# Designing a minibinder against a YmaF family protein

The target is a YmaF family protein from the Terrabacteria group.

Target sequence: MKKKRPTIKKTRTGSTQAQRHVHEFEGSTKLAEEGADRHNHRFAGVTGQAIRAGASHVHEIDLERTDFLNHFHNLKKIRTGPAISVGNGKHVHFVTGQTTLSDGHVHKFNFATLIQAPLV

Starting binder: DEEAAYEAFAAVATAVMNAEDDDEYDRRRAKDMLKDFFERFPGQGGFSPFRLSEFFDPEQAKIFEEIVREL

None of these binders has been made or tested, so all structures and binding effects are predictions.

## Helices 1 and 3 against the target's strands

Round 1 applies E3Y/A10M/M17W to the starting design, our first parent, and ranks far lower. In the parent, Glu3 grazes the target's Ile115, Ala10 meets its Leu114, and Met17 lies against its Phe94, Asn110 and Phe111. The variant has no reliable placement, perhaps because larger side chains crowd these sites.

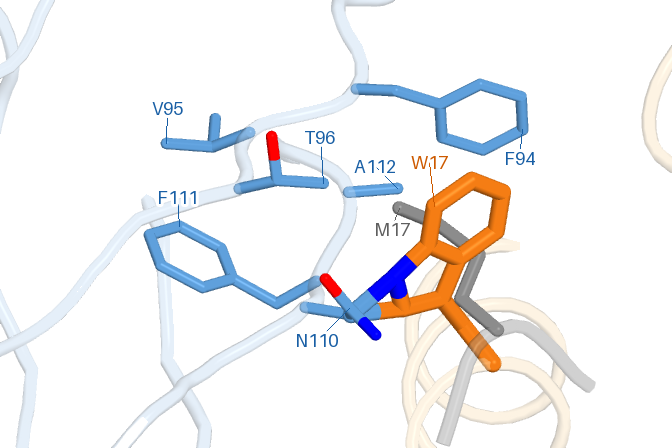
M17W near target Phe94, Asn110 and Phe111, with the old side chain gray, the new one orange and target residues blue. Only one of the repeated predictions is pictured each time, with dashes for its possible hydrogen bonds; the text counts only contacts that most of the models share.

Round 2, F55Y/A61L/L71Q, gives a much poorer predicted binder that cannot be placed with confidence. Of the three original residues, only Phe55 steadily touches the target, at Ile84 and Val86. A hydroxyl may suit that nonpolar patch badly, though its effect is not isolated.

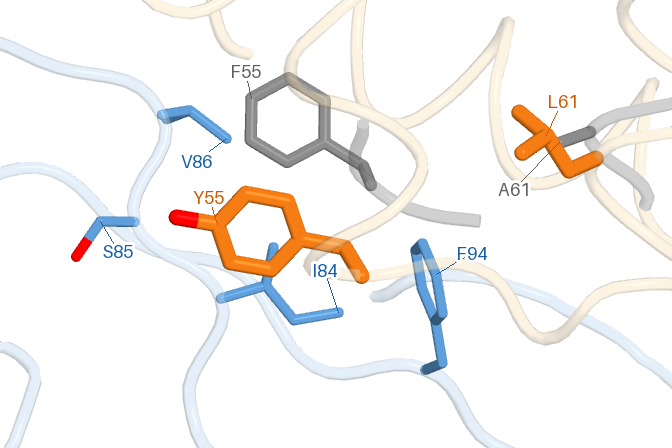
F55Y and A61L, with target Ile84, Val86 and Phe94.

In round 3, Y6L/M17L/D21E is predicted to be very damaging. Besides Met17, it replaces Tyr6, which covers target Val86, Lys90 and Ile115 and hydrogen-bonds to Asn88, and Asp21, which forms a salt bridge with target Lys30. No dependable pose shows which change matters.

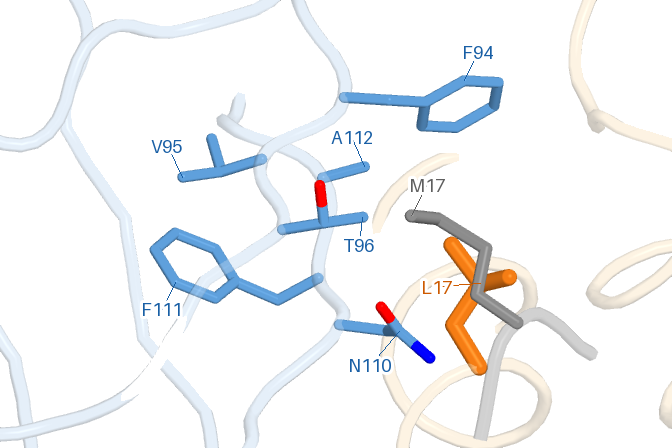
M17L beside target Phe94, Asn110 and Phe111.

With Y6D/N18H in round 4, the modelled interface deteriorates sharply and the pose becomes uncertain. The parent's Asn18 hydrogen-bonds to the backbone of target Asn110, a geometry histidine may not reproduce. Asp6 would also put a charge beside the target's nonpolar Val86.

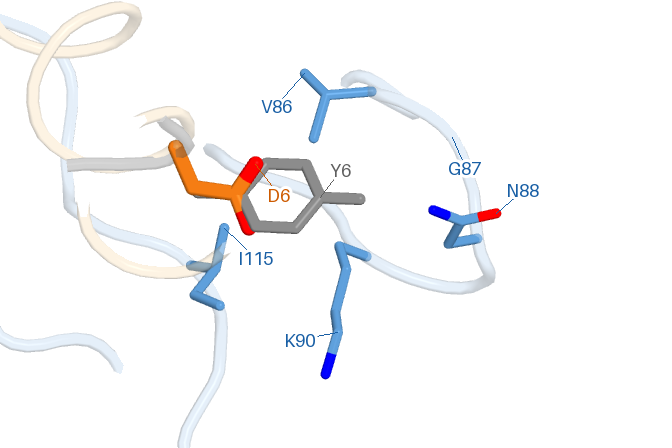
Y6D laid onto the parent's pose, near target Val86, Asn88 and Lys90.

Round 5, E7S/M17I, ranks far lower, with no convincing pose. Glu7 only brushes target Leu114, so suspicion falls on Met17, whose flexible chain may fit the target's aromatic rings better than branched isoleucine does.

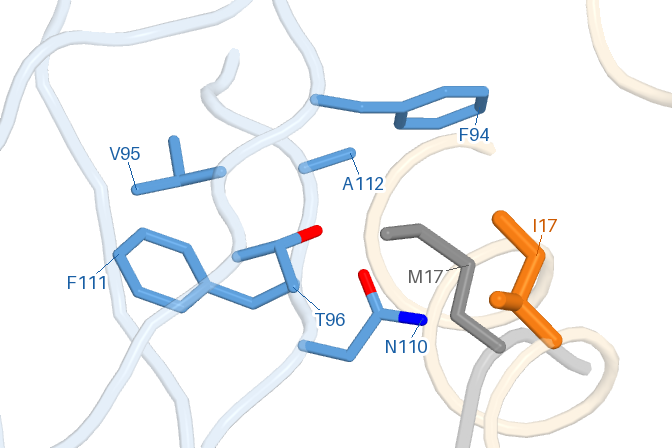
M17I beside target Phe94 and Phe111.

V16A, in round 6, makes a much poorer predicted binder with no settled placement. Val16 has no steady target partner, so contacts do not explain this. It may support the binder's own fold.

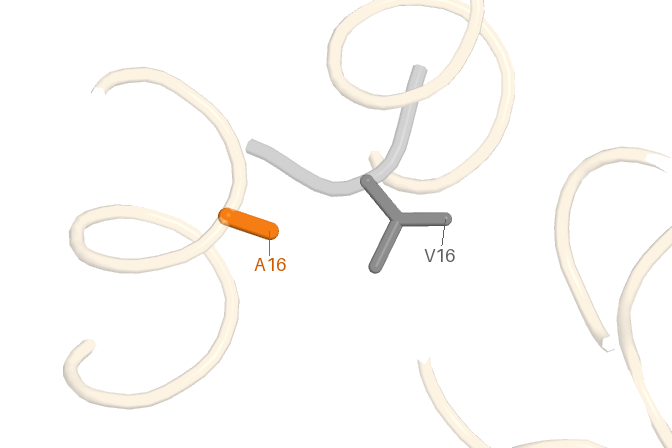
V16A laid onto the parent's pose, with no target residue close enough to draw.

Round 7 tries Y6R/A13M, which is predicted to be highly damaging. No reliable pose emerges. Arginine would bring positive charge near target Lys90, while methionine may overfill the space where Ala13 meets target Phe94.

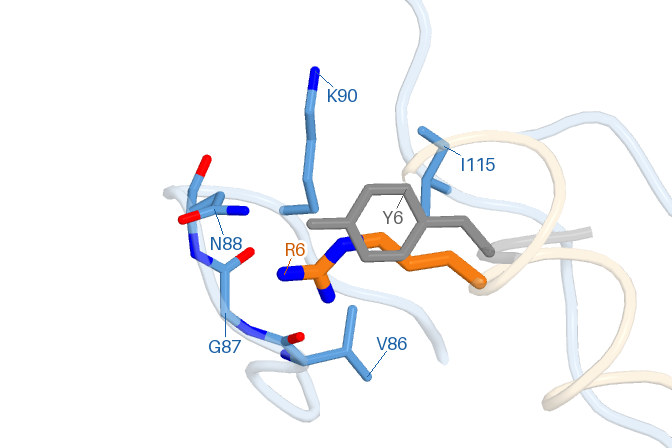
Y6R laid onto the parent's pose, near target Val86, Asn88 and Lys90.

## The polar patch around target Ser28 and the interface margins

With T14S/D26N in round 8, the modelled interface improves greatly, and this variant becomes the parent. Ser14 keeps threonine's hydrogen bond to the backbone of target Ala112 and rests against that residue instead of Phe111. Asp26 only skimmed target Lys30, whereas Asn26 hydrogen-bonds to target Ser28 and Arg42. An amide can both donate and accept hydrogen bonds, which plausibly helps, but neither substitution is tested alone. Elsewhere, Glu3 gains a salt bridge to target Lys90, and Asp21 loses its bridge to target Lys30.

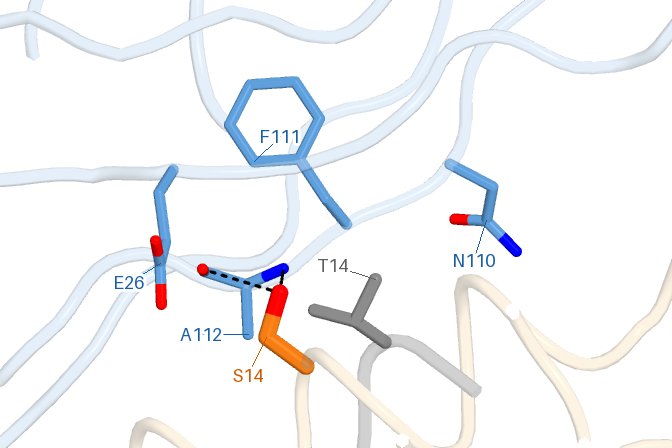
T14S beside target Phe111 and Ala112.

Round 9, D23L/R51E, ranks far below the new parent. Asp23 touched target Leu31 and hydrogen-bonded to Asn40, while Arg51 grazed target Val86 and Gly87. Neither replacement keeps a steady contact, and the binder sits differently. Losing the polar anchor at 23 is one possible cause.

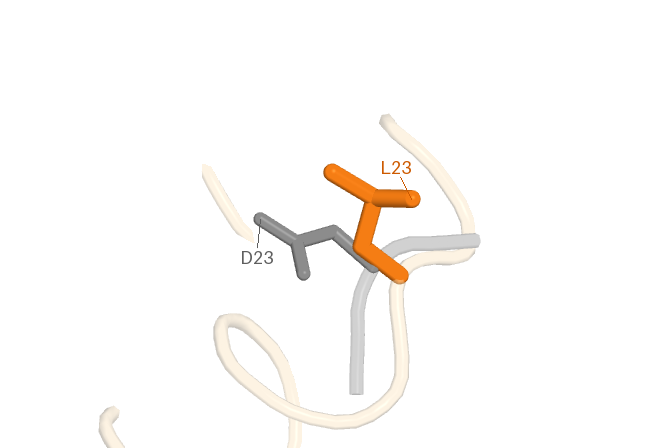
D23L with the parent laid onto the new pose and no target residue close enough to draw.

In round 10, D57S is predicted to be severely damaging, leaving the pose unresolved. This loop aspartate has no steady target contact in the parent, so the interface offers no explanation.

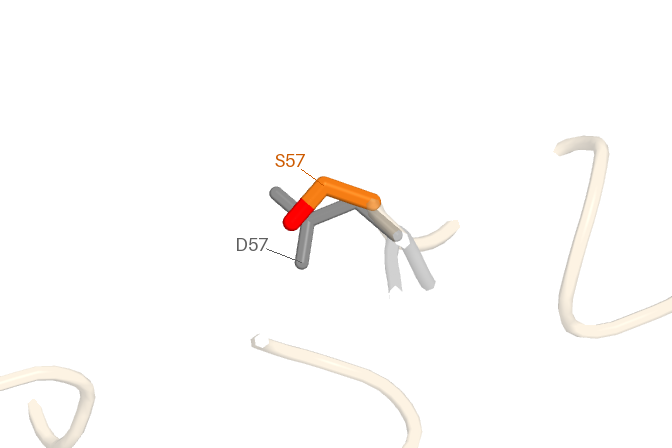
D57S, with no target residue near enough to show.

A11R ranks lower in round 11. Ala11 scarcely reached target Leu114, whereas arginine lies against it and forms a salt bridge with target Glu26. However, the binder's Tyr6, Phe9 and Asn18 each lose a contact, suggesting that the new bridge comes at a cost to the fit along helix 1.

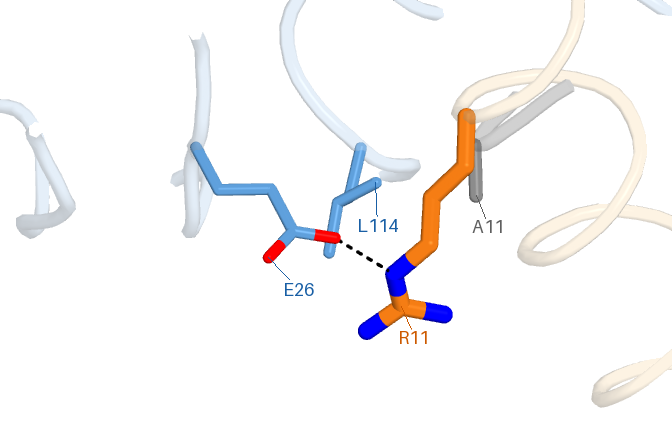
A11R with target Glu26 and Leu114.

## Helix 1 near target Val86 and Ile115

Round 12, Y6L/F9I/G46P, yields a better predicted binder and the next parent. Leu6 retains target Val86 and Lys90 but gives up tyrosine's other contacts. Ile9 loses phenylalanine's contact with target Val86, and loop position 46 stays out of the interface. Meanwhile Glu7 gains a hydrogen bond to the backbone of target Ile115, Leu52 reaches target Val86, and Phe56 reaches target Phe94. Smaller side chains may let the helices settle, or proline may stiffen the loop. Y6L also appeared in round 3, so a substitution cannot be judged from one combination.

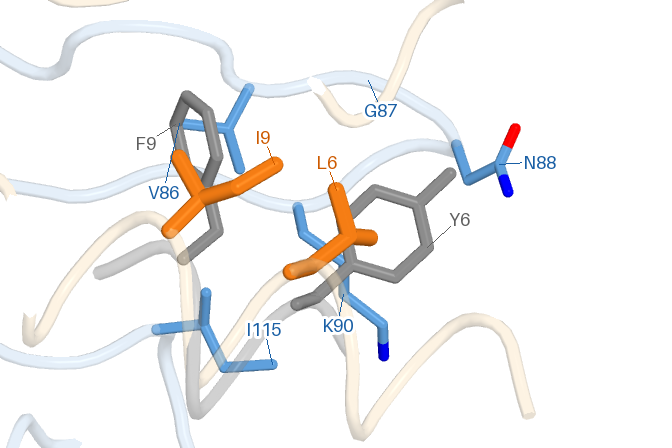
Y6L and F9I near target Val86, Lys90 and Ile115.

Under L6K/E7D/N18I in round 13, the modelled interface deteriorates badly, with no trustworthy pose. Lys6 would approach target Lys90, and the shorter Asp7 may miss target Ile115. Isoleucine's side chain cannot replace Asn18's hydrogen bonds to the target backbone at Ser28 and Asn110.

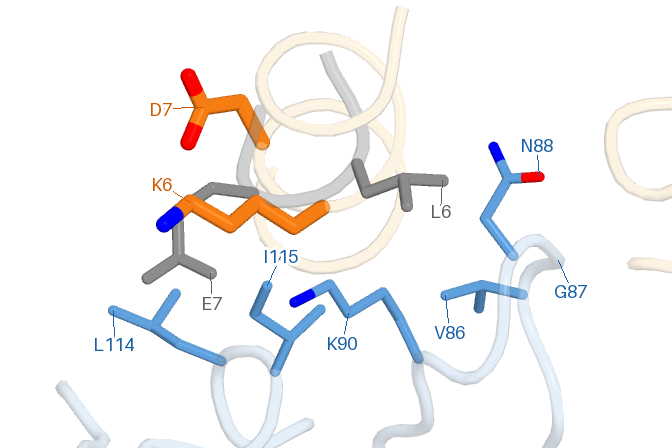
L6K and E7D near target Val86, Lys90, Leu114 and Ile115.

Round 14's E7N is predicted to be harmless, ranking about level with the parent, which is retained. Like glutamate, Asn7 touches target Leu114 and Ile115 and hydrogen-bonds to the latter's backbone. Negative charge therefore seems dispensable here.

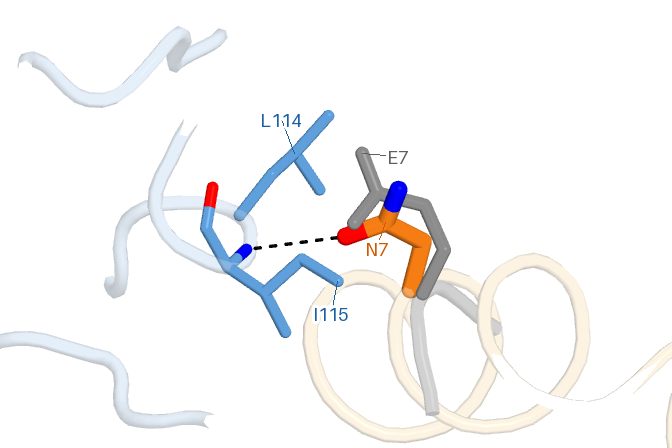
E7N beside target Leu114 and Ile115.

L6K/N26T ranks far lower in round 15 and has no reliable placement. Lysine again replaces a nonpolar contact near target Lys90, and threonine may be too short to reproduce Asn26's bonds to target Ser28 and Arg42.

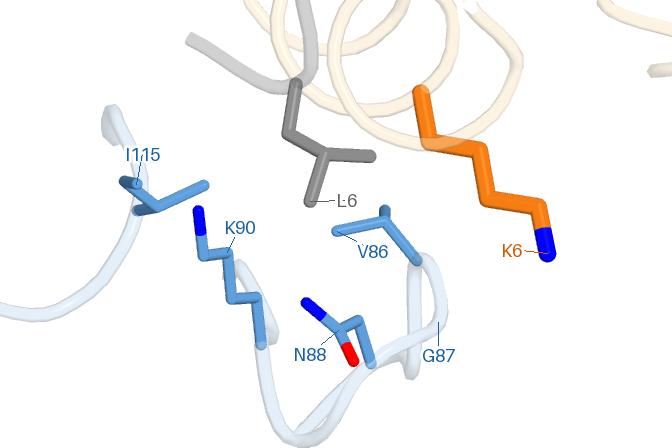
L6K near target Val86 and Lys90.

Round 16, E3L/N18R, produces a far poorer predicted binder. Leu3 forfeits the salt bridge to target Lys90. Arg18 gains one with target Glu26 but loses asparagine's bonds to the target backbone, and Glu7 and Asp23 also lose hydrogen bonds. As in round 11, reaching target Glu26 apparently fails to offset other losses.

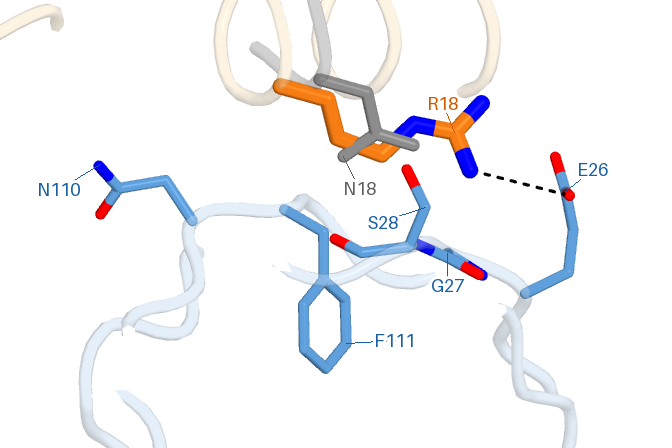
N18R with target Glu26, Ser28, Asn110 and Phe111.

## Helix 3 and the patch around target Phe94

In round 17, L52Y/F55W ranks lower. Phe55 touched target Ile84 and Phe94, and tryptophan adds Val86 and Val92. Those were Leu52's partners, and Tyr52 has no steady contact, while Phe56 leaves target Phe94. The larger rings seem to compete for limited surface.

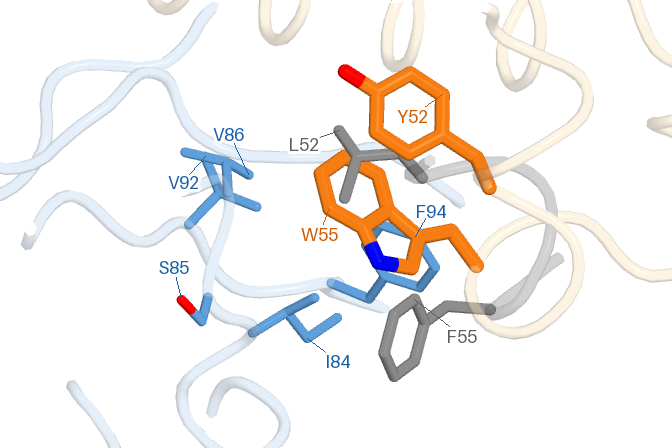
F55W and L52Y with target Ile84, Val86, Val92 and Phe94.

A10E/E20L/F55S, in round 18, is predicted to be very damaging. Glu10 keeps alanine's contact with target Leu114 and adds a bond to the Ile115 backbone, but the pose shifts. Leu20 loses glutamate's bond to the backbone of target Leu31, and Ser55 no longer reaches target Phe94. Any of these changes could contribute.

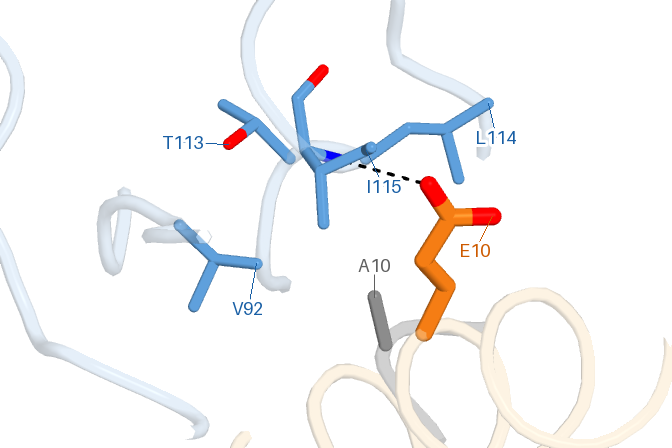
A10E near target Leu114 and Ile115.

## The loop facing target Lys30 and Leu31

With D22G in round 19, the modelled interface improves, and the substitution is kept. Asp22 formed a salt bridge with target Arg38, whereas glycine merely brushes target Leu31. However, the backbones of Met17 and Asn18 gain hydrogen bonds to target Lys30. Glycine's flexibility may let the end of helix 1 seat more closely.

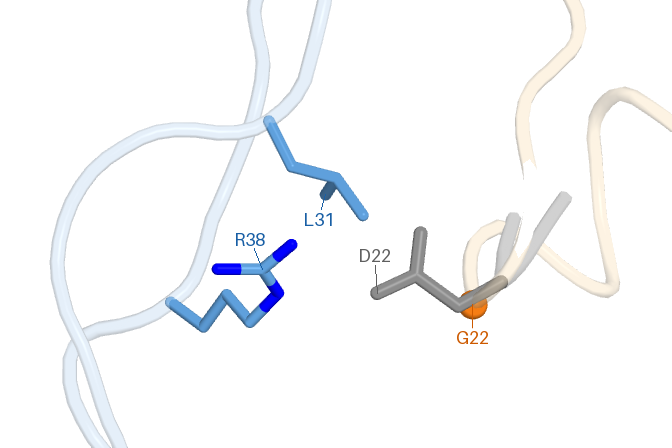
D22G with target Leu31 and Arg38.

## What this target wants from a binder

The best design carries Y6L/F9I/T14S/D22G/D26N/G46P. It ranks far above the start, and its interface is predicted with confidence.

Final binder: DEEAALEAIAAVASAVMNAEDGDEYNRRRAKDMLKDFFERFPGQGPFSPFRLSEFFDPEQAKIFEEIVREL

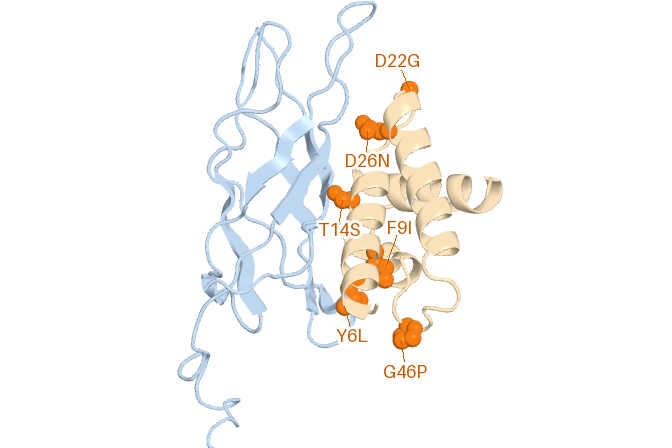
The final complex, with the target pale blue, the binder pale orange and side chains that differ from the start as orange spheres.

The predictions favor nonpolar side chains of fitting size over the target's strands. Leu6 and Leu52 cover target Val86, while Met17, Phe55 and Phe56 gather around target Phe94. Ala10 and Ser14 stay small beside target Leu114 and Ala112.

They also favor polar groups that form hydrogen bonds. Glutamate or asparagine at 7, Ser14, Asn18 and Glu20 engage the target's backbone, while Asp23 and Asn26 reach its Asn40 and Ser28. Glycine is preferred to aspartate at 22.

The predictions argue against charge at binder position 6, extra bulk at 52 and 55, and replacing Met17 or Asn18, although all of that evidence comes from combined substitutions. Single substitutions warn against arginine at 11, despite its salt bridge, and against trimming Val16 or Asp57, even when they make no steady target contact.